The target was a bacterial YdhG-like domain-containing protein.

Target sequence: MTPFESSEVKAVFNQYSPQCKEALLTIRQLIIDTSAELTPHEKLVENLKWNQPTYTAKAGTPIRIGIFEETKIALFFHCQTTLIEQFRELFTDTLVFSKNRAIVMDPTKPLPINDLKLCIQMGLTYHSS

Starting nanobody, numbered sequentially along the chain: EVQLLESGGGEVQPGGSLRLSCAASGFTFSDYEMSWYRQAPGKQREWVSTIDRGGTTYYAESVKGRFTISRDNAKNTLYLQMSSLRAEDTAVYYCAAAILVPLSPRFRSKIYFLYWGQGTLVTVKP

Predicted structure:
Amino acid sequence: MTPFESSEVKAVFNQYSPQCKEALLTIRQLIIDTSAELTPHEKLVENLKWNQPTYTAKAGTPIRIGIFEETKIALFFHCQTTLIEQFRELFTDTLVFSKNRAIVMDPTKPLPINDLKLCIQMGLTYHSS
Amino acid sequence: EVQLLESGGGEVQPGGSLRLSCAASGFTFSDYEMSWYRQAPGKQREWVSTIDRGGTTYYAESVKGRFTISRDNAKNTLYLQMSSLRAEDTAVYYCAAAILVPLSPRFRSKIYFLYWGQGTLVTVKP
Repeated sequence: MTPFESSEVKAVFNQYSPQCKEALLTIRQLIIDTSAELTPHEKLVENLKWNQPTYTAKAGTPIRIGIFEETKIALFFHCQTTLIEQFRELFTDTLVFSKNRAIVMDPTKPLPINDLKLCIQMGLTYHSS
Repeated sequence: EVQLLESGGGEVQPGGSLRLSCAASGFTFSDYEMSWYRQAPGKQREWVSTIDRGGTTYYAESVKGRFTISRDNAKNTLYLQMSSLRAEDTAVYYCAAAILVPLSPRFRSKIYFLYWGQGTLVTVKP
């Protein structure tokens, strides 16, 4: 597991319930691994926005992760992007969405790693030409 | 069918040099970003170097100044010139090709397709 560089981000993960923390750390590692695979020569920025861990690549749009409605977890994307609209078209049967901003998941169930990796790729490269 | 075939691996003494090649077929080579990765026994695969479509090169800190990546688009071949080799450079070296393609004409989003070679072993003797 990739160590935290920011004590503030680490502290946020330490506040999650154990099951949410485990799931969100898995998603964190998936974001980091996906970025390293796609753009190993560019840094992925990890910080906080609205007290949520946030991941930004130079050519992408920020991806946030966190708690959704107390008991669920989510990946959040900026509502002005077309990302959630695209995700709905691609993953109608396998992912659950909230409005135009979130992929919502149950942290007690297996995470849909392959589908999430594709969504993460699309966020990390959203502004690529 | 996309194929990437590495060659040029072998045994070398510390301080020595090797040149790796990766012959590509089944795609338009000049459209792809090309990379080298390596995996030492019992370790995670690690990025070594990338050359983009425009010829800009990037290197991991552990290899800067010792390794040179290049491509010959006319021969569909990627190269890695390795010099000043050390024991820690011992690994299987993999060629990788990446292309960013649009998912749909309706949306601007793109996705990477990443292809891998089978690898070539480089051993730097202690």

All structures and outcomes were computational predictions, and none was measured in the laboratory.

## Candidate 1: A98K

A98K, in the binder's CDR3, was predicted to improve binding over the starting design. Alanine had made no consistent contact, whereas lysine lay against target L38 and hydrogen-bonded to its backbone. The added reach apparently outweighed the loss of salt bridges from binder R106 to target E85 and E89. This candidate became the incumbent.

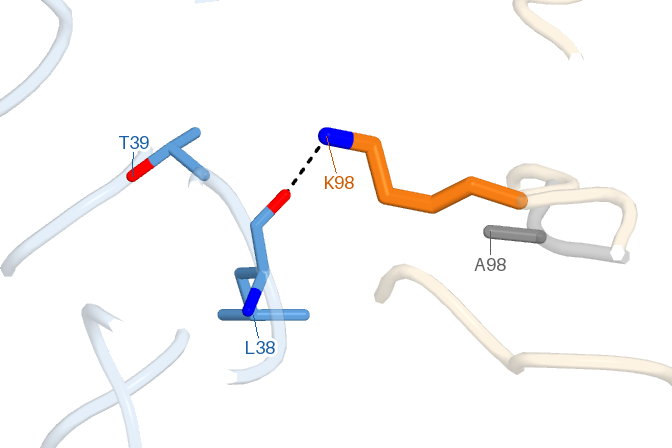
A98K beside target L38 and T39, with the old side chain in gray, the new one in orange and target residues in blue. Here and below, any dashes link polar atoms that lie close in one sampled model; some don't hold up in repeat predictions, and the text doesn't count them.

## Candidate 2: Y58G

With Y58G in CDR2, the nanobody was expected to be a far weaker binder than the incumbent. The tyrosine had rested against target H41, and without it the complex could not be modelled reliably. Losing the aromatic ring, perhaps together with glycine's added flexibility, was a plausible cause.

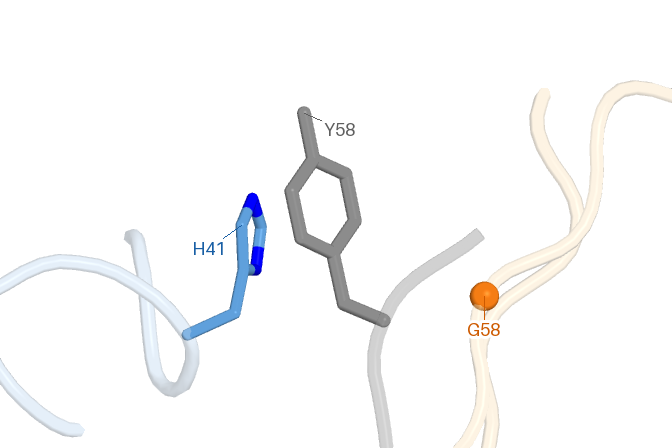
Binder mutation Y58G with target H41.

## Candidate 3: I111H

The CDR3 mutation I111H was predicted to impair binding. Isoleucine had contacted target Q121 and M122, while histidine met target L118 instead. A polar ring probably suited this largely hydrophobic stretch of helix less well than an aliphatic side chain did.

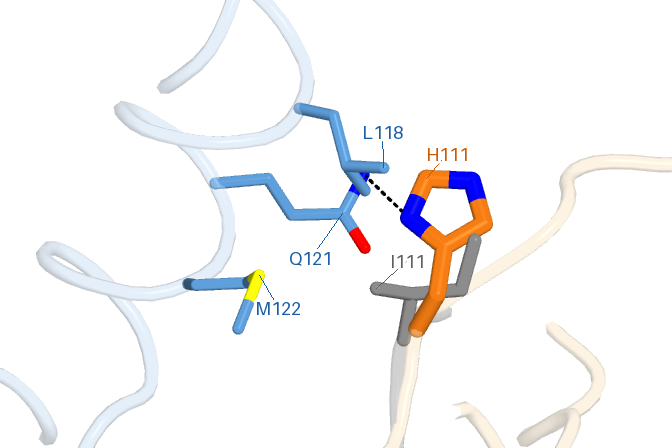
I111H alongside target L118, Q121 and M122.

## Candidate 4: Y58S

Y58S was expected to yield a weaker binder. Serine only grazed target H41, and a restored salt bridge between binder R106 and target E85 did not compensate. Together with the glycine result, this suggested that the target histidine needed a large partner such as the tyrosine ring.

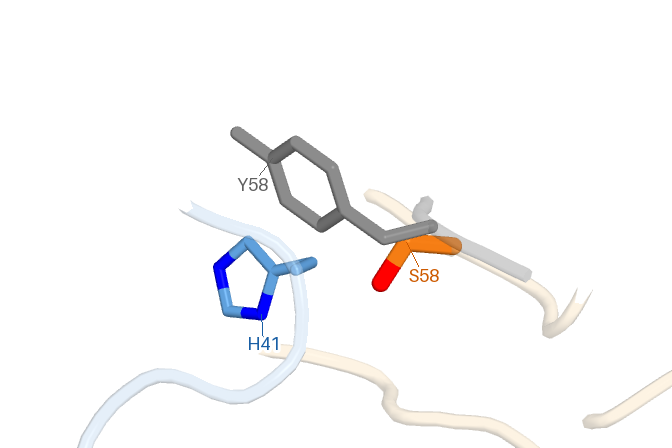
Y58S shown with target H41.

## Candidate 5: K98V

The K98V candidate was expected to be a stronger binder and replaced the incumbent. Valine kept the contact with target L38 but gave up the hydrogen bond to its backbone, and binder I111 lost contact with target Q121. The benefit of lysine over alanine may therefore have come mainly from nonpolar packing, which valine supplied without bringing a charge next to the leucine.

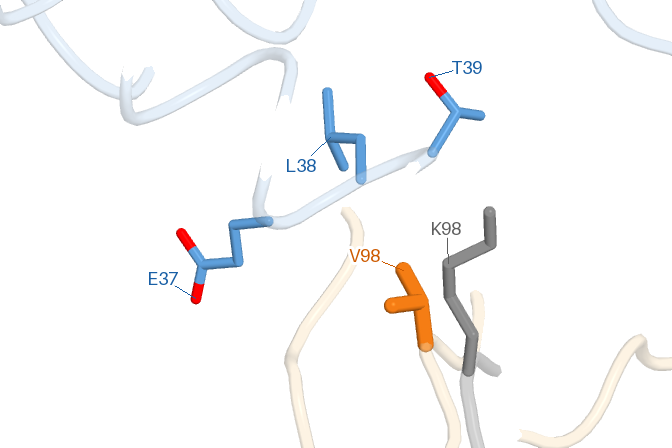
K98V beside target E37, L38 and T39.

## Candidate 6: I111H

I111H, now in the V98 background, was again predicted to impair binding. Histidine retained the isoleucine's contacts with target L118 and M122 and added Q121. Touching more of the helix did not help, which suggested that hydrophobic character mattered more here than the extent of contact.

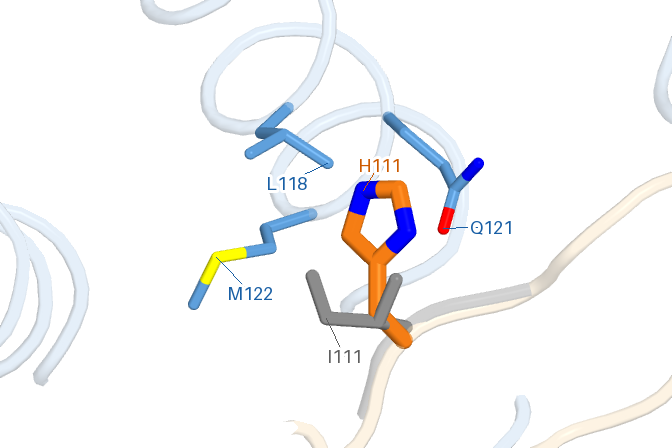
I111H with target residues L118, Q121 and M122.

## Candidate 7: L114K

Introducing L114K into CDR3 was expected to make a weaker binder. Leucine's packing against target E37 gave way to a hydrogen bond with that residue's backbone, and binder R106 regained its salt bridge to target E89. Although lysine might have seemed a natural partner for glutamate, it formed no salt bridge there, and the lost packing was apparently worth more than the polar gains.

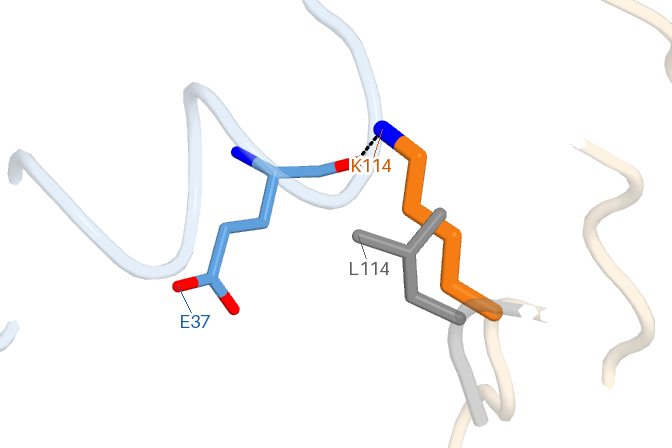
L114K next to target E37.

## Candidate 8: V98W

V98W was predicted to impair binding severely. Valine had sat against target L38, but the tryptophan variant had no dependable placement on the target. Since the long, flexible lysine had been accommodated at this position, the rigid bulk of the indole was the likely problem.

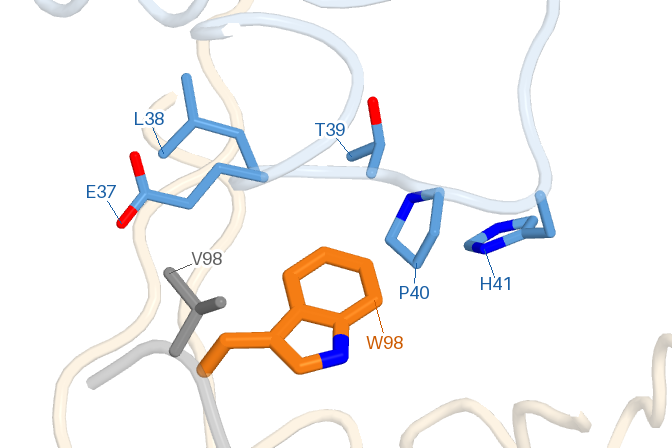
V98W laid onto the earlier design's pose, with target E37, L38, T39, P40 and H41.

## Candidate 9: E33L

In CDR1, E33L gave a candidate expected to be a weaker binder than the incumbent. The glutamate had only brushed target H41, and leucine made similarly marginal contact with target L38 and H41. These contacts did not explain the result.

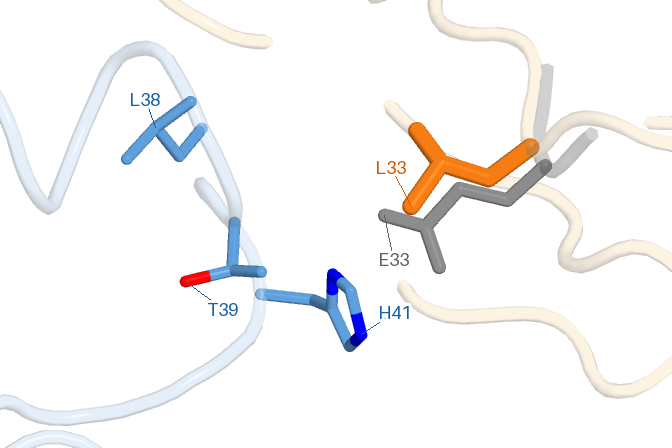
E33L shown with target L38, T39 and H41.

## Candidate 10: S109W

S109W, in CDR3, was predicted to impair binding greatly. Serine's hydrogen bond to target Q86 disappeared, and tryptophan found no lasting contact in its place. The binder shifted on the target, and its I111 came away from target M122. The loop probably could not house so large a residue in its existing arrangement.

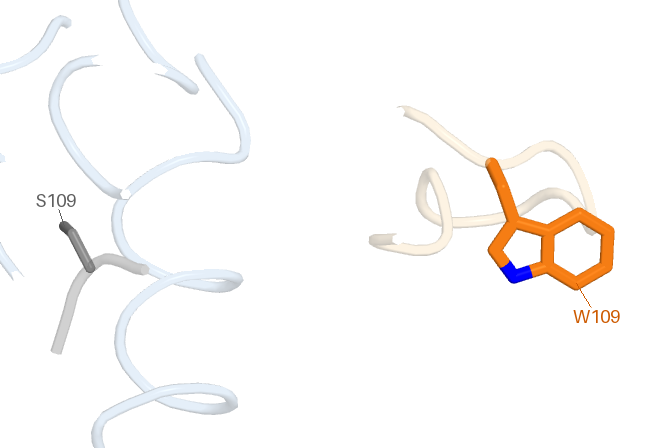
S109W, with the old binder superimposed on the new pose.

## Candidate 11: S109G

S109G was predicted to improve binding and was carried forward with V98 as the new incumbent. Glycine also gave up the hydrogen bond to target Q86, and it only skimmed target M122, T125 and Y126.

The gains lay with its neighbours: binder R108 formed a backbone hydrogen bond to target Q86, binder F107 reached target M122, and binder R106 made a salt bridge with target E89. Binder I111 and Y112 lost contact with target M122 and T125, respectively. Glycine's small size or backbone freedom may have let the loop settle more favorably overall.

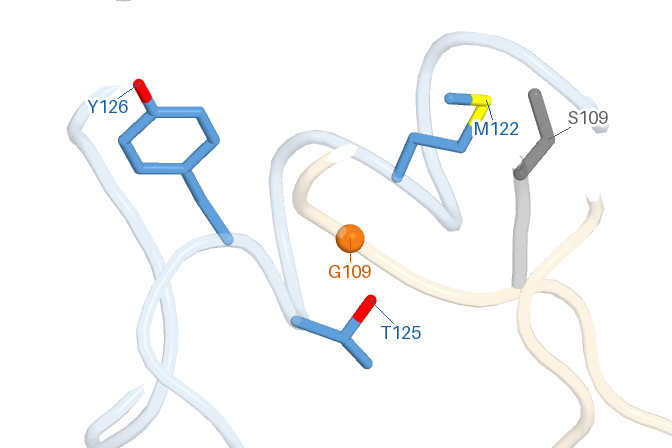
S109G with target M122, T125 and Y126, the old binder laid onto the new pose.

## Candidate 12: K110V

With K110V in CDR3, the design was expected to be a much weaker binder. Lysine had hydrogen-bonded through its own backbone to target T125 and had also bonded to the backbone of target S129; valine held no persistent contact. Binder R108 lost its bond to target Q86, and binder Y112 left target E37 while gaining contact with T125. The lysine thus appeared to anchor the surrounding loop, whose shape a β-branched residue may also have disturbed.

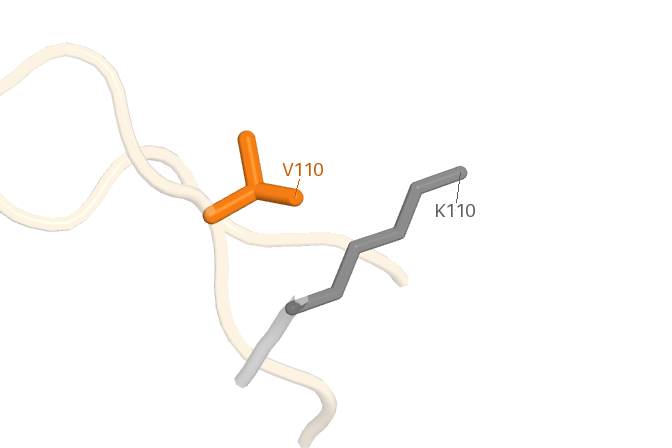
K110V, with the old binder overlaid on the new pose.

## Candidate 13: V98K

V98K, which restored lysine in the G109 background, was predicted to impair binding sharply. Lysine touched target L38, as valine had, and again bonded to its backbone. However, the binder moved, losing the salt bridge from its R106 to target E89, along with its R108's backbone bond to target Q86 and packing against Y126. The local hydrogen bond seemed a poor exchange for these losses, consistent with the earlier preference for valine.

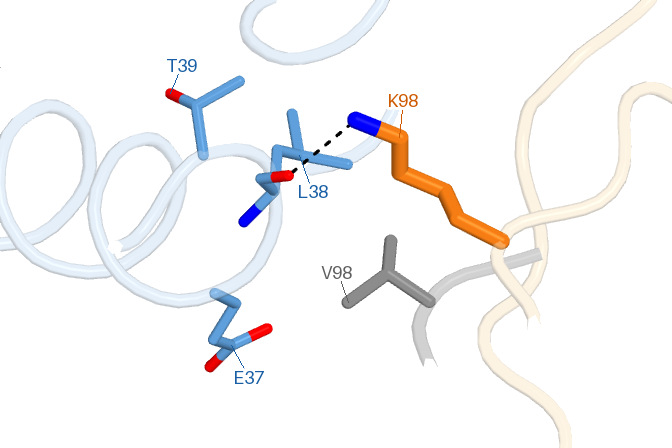
V98K beside target E37, L38 and T39.

## Candidate 14: R108F

The CDR3 mutation R108F was expected to produce a far weaker binder. Arginine had lain against target Y126 and hydrogen-bonded to that residue's backbone, to target H127 and, through its own backbone, to target Q86. Phenylalanine kept only the packing. Its ring lacked arginine's hydrogen-bond donors, which probably mattered for engaging the target's C-terminal loop.

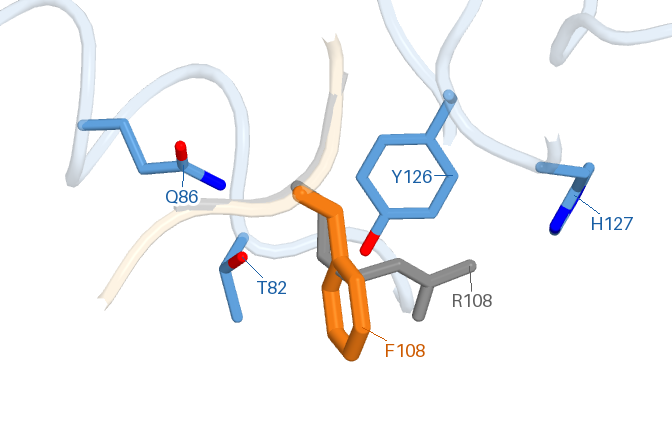
R108F with target T82, Q86, Y126 and H127.

## Candidate 15: F107W

F107W, in CDR3, was predicted to leave binding essentially unchanged, and the incumbent was retained. Both rings contacted target Q86, E89, L90 and M122. This site between helices appeared to tolerate the larger aromatic without rewarding it.

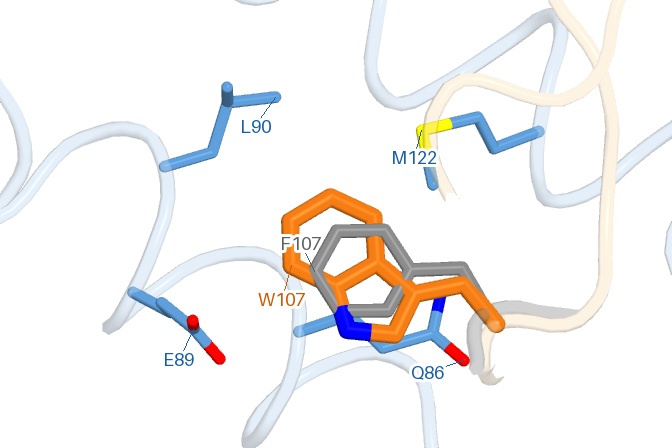
F107W among target Q86, E89, L90 and M122.

## Final design and target preferences

The best design was candidate 11, which differed from the starting nanobody by A98V+S109G. It was expected to be a far stronger binder than the start, and its interface was modelled with confidence.

Final sequence: EVQLLESGGGEVQPGGSLRLSCAASGFTFSDYEMSWYRQAPGKQREWVSTIDRGGTTYYAESVKGRFTISRDNAKNTLYLQMSSLRAEDTAVYYCAAVILVPLSPRFRGKIYFLYWGQGTLVTVKP

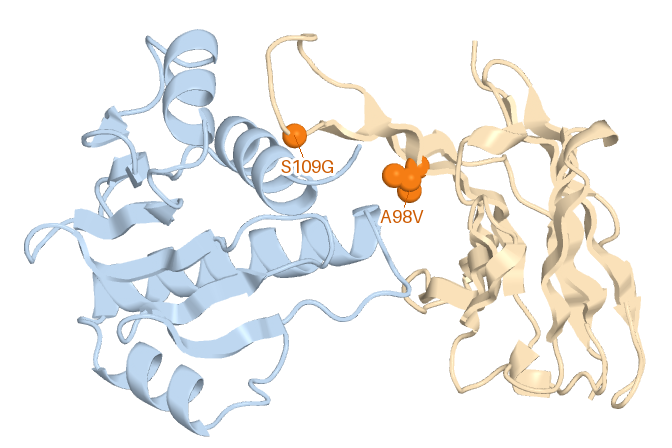
The whole final complex, with the target in pale blue, the binder in pale orange and the side chains that differ from the start as orange spheres.

Along target residues E37 to H41, the predictions favored close packing by the binder: a compact hydrophobic residue at 98 against L38, tyrosine at 58 against H41, and leucine at 114 against E37. Binder framework residues Y37 and W47 met target P40, and binder Y112 linked target E37 and L38 with Q121, although these binder positions were not varied.

Across the target's other helices and C-terminal loop, the predictions favored a CDR3 with an aromatic residue at 107, glycine at 109, and aliphatic isoleucine at 111 beside target L118. They also favored the long hydrogen-bond donors R108 and K110, which engaged the target between T125 and S129. The salt bridges of binder R106 came and went without tracking the outcome.

The predictions argued against small residues at binder position 58, leucine at 33, tryptophan at 98 or 109, the nonpolar replacements tried at 108 and 110, and histidine at 111. They likewise disfavored replacing V98 or L114 with lysine, even though each exchange added a hydrogen bond to the target backbone.